A design review of a minibinder against a Chloroflexota flavin reductase family protein

The target was a flavin reductase family protein from Chloroflexota.

Target sequence: MDSQVFKNIMSRWLTGISVITTNYEGEIQGFTANSFASVSIDPFLISMSVGKTLYAGDLIQKSGTFAINILTKDQAEWGKLFAGFYSDRENRFENIVYSTTKSGNPILPGVFAWMDCRIYQTVDVGASTLILGEVTDGSFSVEGEPLAYFHRQWGHFVADE

Starting binder sequence: GFTPAQRRMLRHHVEQAREYVDSDRFREALAAAEAAEDGEYKAAMQELLRVAREIKAVGGEPSEALLARLYALSLNPIVVLDYFFPQLRG

Structure prediction before any mutation:
Amino acid sequence: MDSQVFKNIMSRWLTGISVITTNYEGEIQGFTANSFASVSIDPFLISMSVGKTLYAGDLIQKSGTFAINILTKDQAEWGKLFAGFYSDRENRFENIVYSTTKSGNPILPGVFAWMDCRIYQTVDVGASTLILGEVTDGSFSVEGEPLAYFHRQWGHFVADE
Amino acid sequence: GFTPAQRRMLRHHVEQAREYVDSDRFREALAAAEAAEDGEYKAAMQELLRVAREIKAVGGEPSEALLARLYALSLNPIVVLDYFFPQLRG
């Protein structure tokens, strides 16, 4: 099986969209990810996979902490921005008035939910690092709709009944 | 010149490029770029592959000109989505 077949299979798996943020000694970074999953409720663990070519992944490991910003359907432009779609912008945070967690990690205004995490464990998985994060703080909005990603398209969720 | 933040990011990219050249992914990318029908995609990916090889061959600190080429690649949408920013799965 080649990588194109694998990617095509994975494109049929509907996901939400998050922006992962981190802060190491005043340097902040953020990137869009859709590999986020719940792992455990005792302790509160999540997982994500971070490609090794991504500089922000190196920064997360140095920091030991990161935040997860779960986006609403109205925030697709942030999803694209932090995914590198507007690569000519060197400072992706320049027009965003963000707040910070206790760990100093950026929280984007108006996100659907957010969590602050400390690294629990990392596993080298070839081209990526699998990061387990222990959730130390978070909040969510009771209103709004999630940003969805399906078949390489950005959308929203419409419930049946 | 590059700012201190840009130099930190480039140092990371230099290290990753050296590992990339030795990988199966690099060999697959060579074949894919040779077979590509989209000329813009082909040219962008071939430049990445050339820069990575040159960085590996240097062994030490790359020249400012080579770093400038690597930096330009980190701003190229084709290369960003295919190499630098592989975080959207699917």

All structures and effects described here were predicted by computation and judged at the binding interface; none was measured.

1. Met9Glu + Leu81Phe + Gln87Asn: probably a worse binder than the starting design, according to the prediction. In the starting design, Met9 of the binder's first helix lay against target Tyr55, and Leu81 of its fifth helix against target Phe85. Gln87, in the binder's C-terminal tail, contacted target Phe31, Val50 and Leu54 and hydrogen-bonded to the backbone of target Gly51. The mutant could not be placed reliably on the target, so its contacts were unknown. Glutamate may have been a poor neighbour for the tyrosine ring, and asparagine may have been too short to reach the backbone, but no single swap could be blamed. The starting design remained the parent sequence.

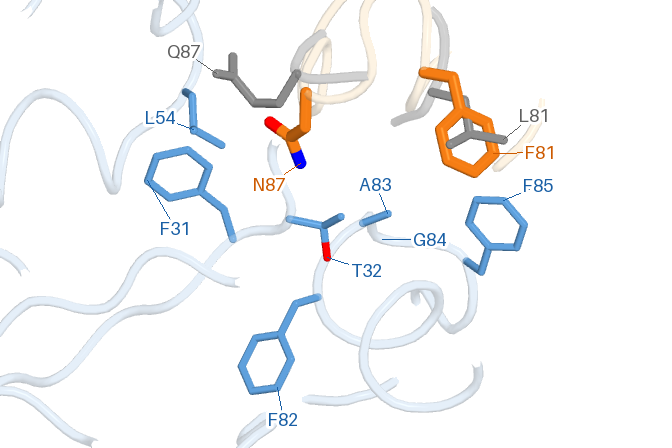
Gln87Asn and Leu81Phe near target Phe31, Leu54 and Phe85, with old side chains in gray, new ones in orange and target residues in blue. In every panel, a dashed line is a polar contact in that particular model; some don't hold up in repeat predictions, and the text doesn't count them.

2. With Leu75Ser + Phe84Tyr + Leu88Gln built into the binder, the target was predicted to find it a looser partner. Leu75, in the binder's fourth helix, had hydrogen-bonded to target Ser87 through its backbone, while binder Phe84 only grazed target Thr53 and Leu54. Leu88, in the tail, had rested against target Asn34, Tyr149 and Trp154. No dependable binding mode emerged for the mutant. Putting a polar amide where leucine had met aromatic rings was a plausible cause, although the other swaps could have contributed. The parent sequence was kept.

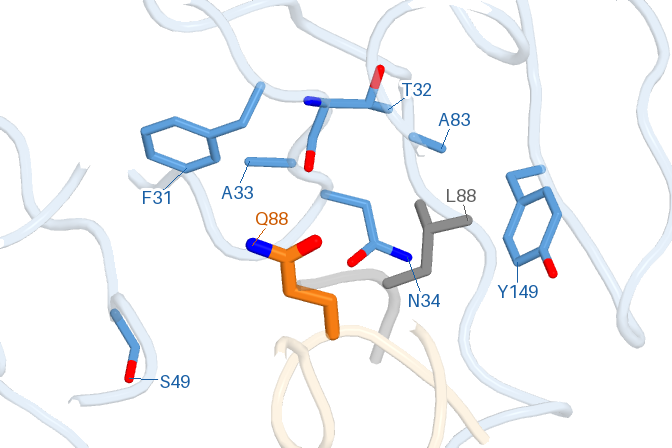
Leu88Gln among target Phe31, Thr32, Asn34 and Tyr149.

3. As for Met9Leu + Gly90Trp, predicted binding suffered badly. The first swap kept a hydrophobic residue at the binder position facing target Tyr55. The second put the largest side chain on the binder's last residue, where glycine had hydrogen-bonded through its backbone to target Arg152. The mutant's position on the target was too uncertain to yield contacts. Tryptophan was the more drastic change and may have crowded the end of the tail, but it was not tested alone. Neither swap was retained.

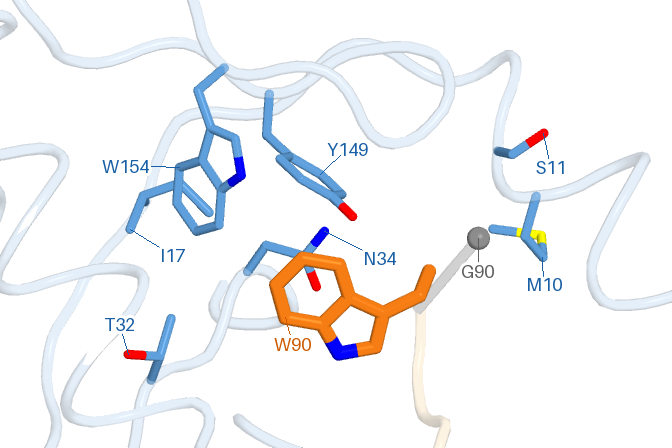
Gly90Trp with target Met10, Ser11, Asn34, Tyr149 and Trp154.

4. By the model's reckoning, the His12Gly + Asn76Gln + Pro86Ser mutant was a much weaker binder than the parent sequence. His12, in the binder's first helix, had hydrogen-bonded to the backbone of target Lys52 and Thr53 and packed against target Leu54, Tyr55 and Asp58. The binder's loop residues Asn76 and Pro86 had made only glancing contact, the former with target Ser87 and the latter with target Gly51 and Thr53. The prediction did not settle on a trustworthy complex. Glycine removed a well-connected side chain and tends to destabilize helices, which made it the likeliest culprit, though losing the proline may also have loosened the tail. The mutant was dropped.

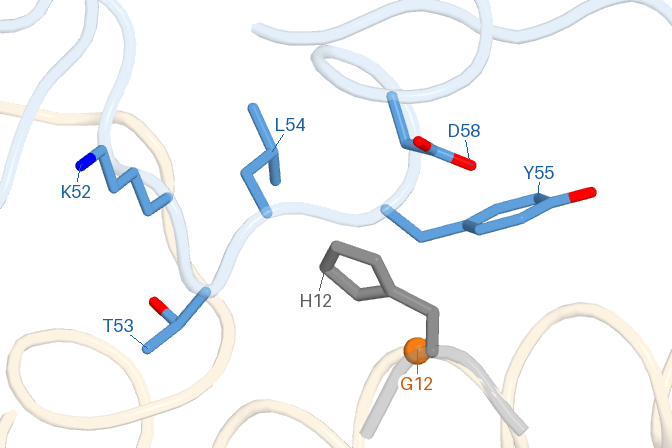
His12Gly beside target Lys52, Thr53, Leu54, Tyr55 and Asp58, with the mutant laid onto the earlier design's pose.

5. Summed up in a word, the prediction for Leu81Arg was "better". Arginine, in the binder's fifth helix, lay against target Phe85 just as leucine had, and binder Leu88 picked up a contact with target Thr32. Arginine can lay its long chain and flat charged tip along an aromatic ring while remaining comfortable in water, which may have suited this spot on a target loop. The contacts changed too little to confirm that explanation. This mutant became the parent sequence.

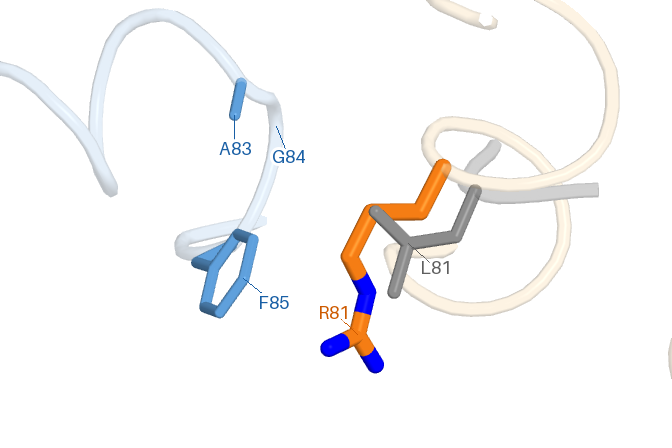
Leu81Arg next to target Ala83, Gly84 and Phe85.

6. His12Met + Arg81Leu + Phe85Gln greatly weakened predicted binding. Methionine could not supply the hydrogen bonds that binder His12 had made to the backbone of target Lys52 and Thr53, and it had no ring to set against target Leu54 and Tyr55. Binder Phe85, at the start of the tail, had packed against target Phe31, Leu54 and Arg92. No reliable placement was found for the mutant. Returning to leucine opposite target Phe85 undid a favorable swap, but the shares of the other two swaps were unknown. The parent sequence, with Arg81, stood.

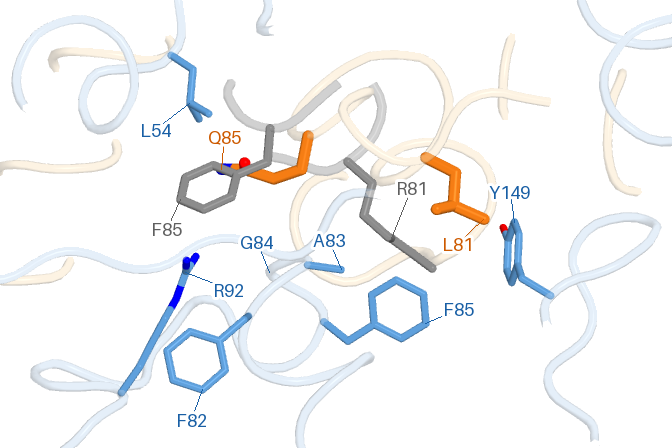
Phe85Gln and Arg81Leu near target Leu54, Phe82, Phe85 and Arg92.

7. Arg81Phe + Gln87Met + Leu88Tyr: in the model, probably a worse binder than the parent sequence. The binder shifted on the target. Its new Phe81 contacted target Ala83 and Phe85. Binder Met87 gave up glutamine's hydrogen bonds to the backbone of target Ser49 and Gly51 and moved to target Thr32, Tyr149 and Trp154, a site that binder Leu88 had occupied. Binder Tyr88 lay against target Lys7 instead.

Elsewhere, binder Asp82 gained a salt bridge to target Lys7, and binder Phe84 packed against target Thr53. However, binder His12 lost its hydrogen bond to target Thr53 and its contact with target Leu54, and binder Leu75 lost its bond to target Ser87. The new contacts apparently did not repay the disturbance, and the swaps were discarded.

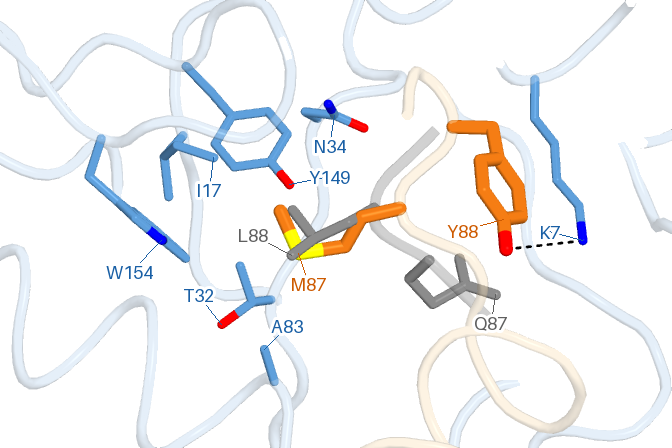
Gln87Met and Leu88Tyr with target Lys7, Thr32, Tyr149 and Trp154.

8. With Arg81Ser built into the binder, the target was predicted to find it a looser partner. Arginine had lain against target Phe85, whereas serine made no consistent contact with the target. Binder Leu88 now touched that phenylalanine, apparently without making up the loss. Taken with the leucine result, this suggested that position 81 needed reach and that polarity alone was not enough. Arg81 stayed.

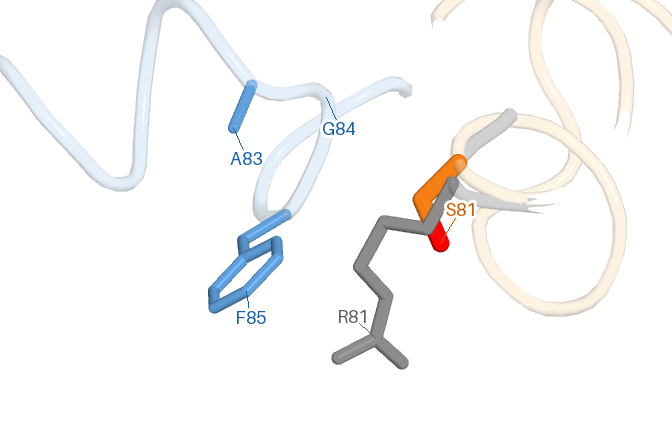
Arg81Ser next to target Ala83, Gly84 and Phe85.

9. As for Gln6Asn + Pro77Ile + Gln87His, predicted binding suffered severely. In the parent sequence, Gln6 of the first helix only brushed target Glu90, and Pro77 of the fifth helix rested against target Ser87. Binder Gln87 contacted target Phe31, Val50 and Leu54 while bonding to the backbone of target Ser49 and Gly51. The mutant gave no credible bound arrangement. A rigid histidine ring may have been unable to reproduce glutamine's bonds. Asparagine and methionine at position 87 had also appeared in weaker mutants, though always alongside other swaps. The parent sequence was unchanged.

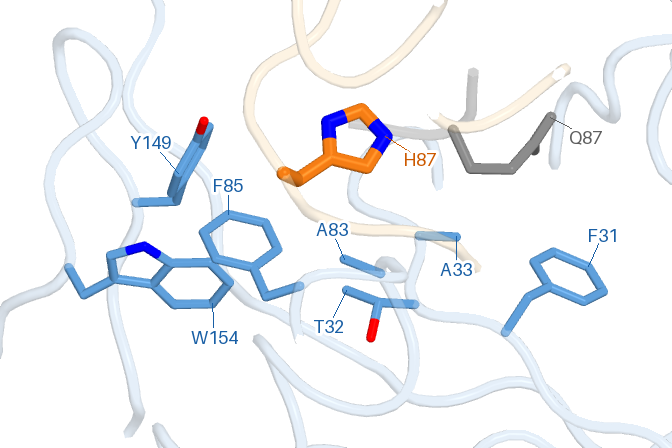
Gln87His near target Phe31, Thr32, Tyr149 and Trp154, with the mutant laid onto the earlier design's pose.

10. By the model's reckoning, the His12Phe + Phe85Asn + Arg89Leu mutant was a stronger binder than the parent sequence. Binder Phe12 lost histidine's backbone-directed hydrogen bonds but packed against target Thr53, Leu54, Tyr55 and Asp58. Binder Asn85 kept the contact with target Leu54, gave up target Phe31 and Arg92, and hydrogen-bonded to the backbone of target Phe82. Binder Leu89 lost arginine's bonds to target Ser49 and Ser128 but kept its own backbone bond to target Asn34. Binder Arg25 also reached target Ala127, while binder Gln16 and Val80 lost touch with target Lys52 and Gly84, respectively.

Since glycine and methionine at position 12 had appeared in much weaker mutants, a ring may have mattered more there than hydrogen bonding. Likewise, asparagine may have fitted position 85 better than the longer glutamine. No swap was isolated, and all three were carried into the new parent sequence.

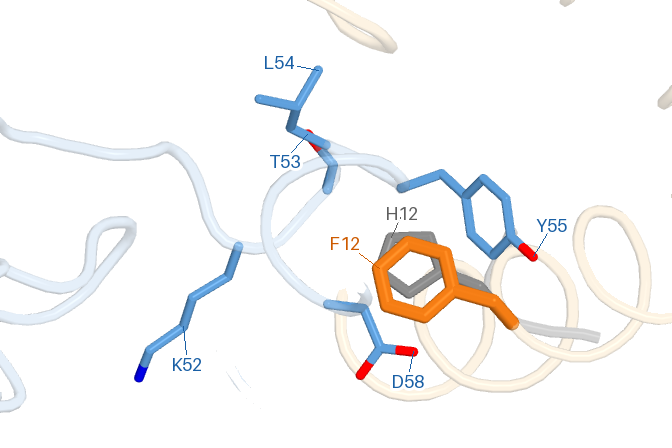
His12Phe beside target Lys52, Thr53, Leu54, Tyr55 and Asp58.

11. Summed up in a word, the prediction for Leu75Gln + Pro77Ser was "better". Both binder positions faced the target loop running from Gly84 to Glu90. Leu75 had by now only packed against target Glu90. Gln75 kept that contact, hydrogen-bonded to the backbone of target Arg89 and Glu90, and formed a backbone-to-backbone bond with target Asp88. Where Pro77 had simply touched target Ser87, Ser77 bonded to it through both side chain and backbone and also contacted target Phe85 and Tyr86. Binder Arg81 gained target Gly84, and binder Arg25 lost target Ala127.

The loop's exposed polar groups probably rewarded hydrogen-bonding partners, and replacing proline freed a backbone NH as well as adding a hydroxyl. The pair went forward together as the parent sequence, with the credit undivided.

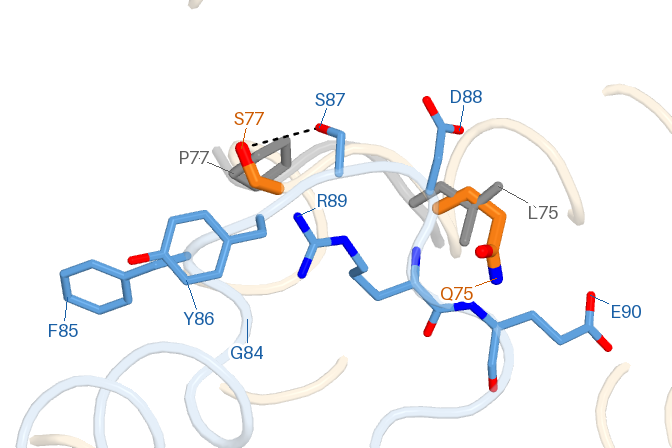
Pro77Ser and Leu75Gln along the target loop from Gly84 to Glu90.

12. His13Tyr weakened predicted binding. His13, in the binder's first helix, had made only marginal contact with target Thr53 and Tyr55, whereas tyrosine packed against target Tyr55. The contacts did not explain the loss, but the mutant showed that an added aromatic contact was no guarantee of a predicted gain. His13 was kept.

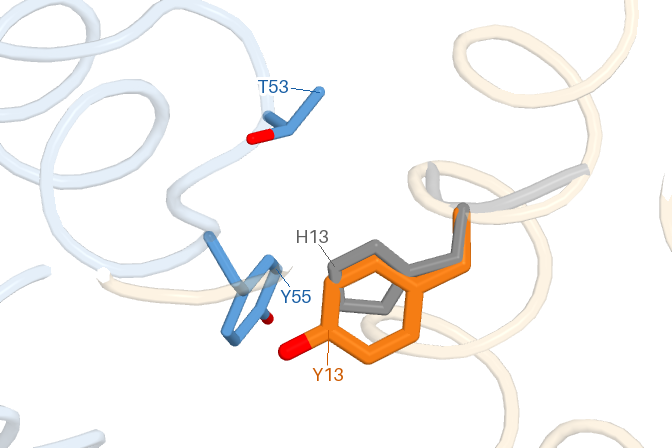
His13Tyr near target Thr53 and Tyr55.

13. His13Tyr + Gln16Arg: by prediction, probably a worse binder than the parent sequence. Binder Tyr13 again lay against target Tyr55. About a turn further along the helix, Arg16 contacted target Thr53 as glutamine had, and its charge found no partner. The tyrosine had been unfavorable alone and could have accounted for the result, so all that could be said of arginine was that it did not rescue the mutant. Both swaps were left behind.

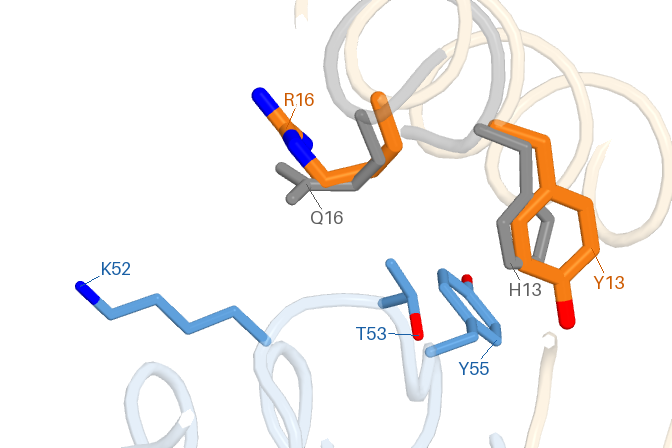
Gln16Arg and His13Tyr near target Lys52, Thr53 and Tyr55.

14. With Gln6Glu + His13Glu + Leu89Glu built into the binder, the target was predicted to find it a looser partner. Binder Gln6 had hydrogen-bonded to target Glu90 in the parent sequence, and the swap replaced that bond with two negative charges close together. Binder Glu13 skimmed target Thr53 and Tyr55, as histidine had, and binder Glu89 preserved the backbone bond to target Asn34. Repulsion at position 6 was therefore the most evident explanation, though it was not tested separately. The parent sequence was retained.

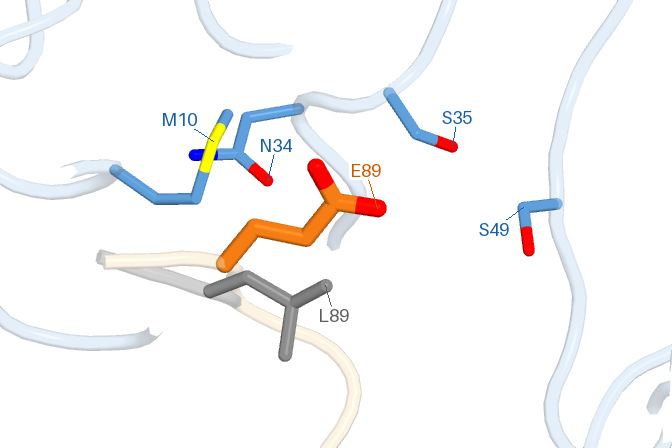
Leu89Glu with target Met10, Asn34, Ser35 and Ser49.

15. As for Gln16Glu + Gly90Asn, predicted binding suffered heavily. Binder Gln16 had packed against target Thr53, but glutamate only grazed that residue and target Lys52, forming no salt bridge with the lysine. Binder Asn90 kept the backbone bond to target Arg152 and added a contact with target Lys7, and binder Leu89 reached target Tyr149. Earlier in the tail, however, binder Asn85 lost its bond to target Phe82, and binder Gln87 lost its contact with target Phe31 and its bond to target Ser49. A side chain at position 90 may have pulled the tail out of place, which would also fit the tryptophan mutant, though neither swap at that position was made alone. The mutant was not adopted.

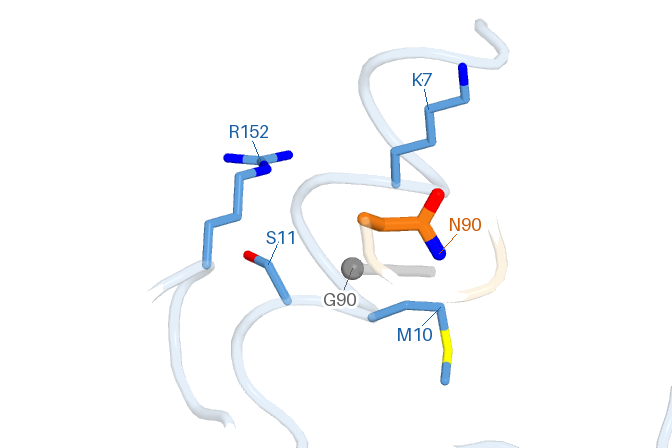
Gly90Asn with target Lys7, Met10, Ser11 and Arg152.

The best design overall was mutant 11, which differed from the start by His12Phe + Leu75Gln + Pro77Ser + Leu81Arg + Phe85Asn + Arg89Leu. It was predicted to bind far better than the starting design, and its interface was modelled with confidence.

Final binder sequence: GFTPAQRRMLRFHVEQAREYVDSDRFREALAAAEAAEDGEYKAAMQELLRVAREIKAVGGEPSEALLARLYALSQNSIVVRDYFNPQLLG

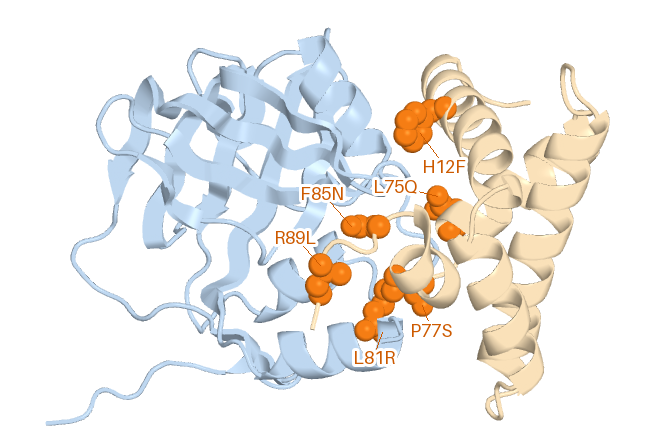
The whole final complex, with the target in pale blue, the binder in pale orange and the side chains that differ from the start as orange spheres.

The predictions favored a binder that held this target in three areas. Against target residues 53 to 58, they favored a ring at binder position 12, with phenylalanine in the best design. It was supported by binder Met9 on target Tyr55 and by binder Gln16 and Tyr83 on target Thr53, with binder Arg8 forming a salt bridge to target Glu27. Tyrosine at binder position 13 was disfavored despite its added contact.

Along the target's 84 to 90 loop, they favored neutral hydrogen-bonding side chains: binder Gln75 and Ser77 for the stretch from target Ser87 to Glu90, and binder Gln6 and Tyr71 for target Glu90 itself. An acid facing that glutamate looked best avoided. Binder position 81 appeared to need a long side chain against target Phe85, and arginine, which outperformed both leucine and serine, was the only gain traced to a single swap.

In the binder's tail, the predictions favored Asn85 bonding to the backbone of target Phe82, Gln87 bonding to the backbone of target Ser49 and Gly51, and Leu88 against target Tyr149 and Trp154. Positions 89 and 90 held target Asn34 and Arg152 through the binder's backbone, so arginine was dispensable at 89, while glycine remained the safest choice at 90. Every mutant that replaced binder Gln87, Leu88 or Gly90 was predicted to bind less well. Those swaps always came with others, but the pattern favored leaving these residues alone.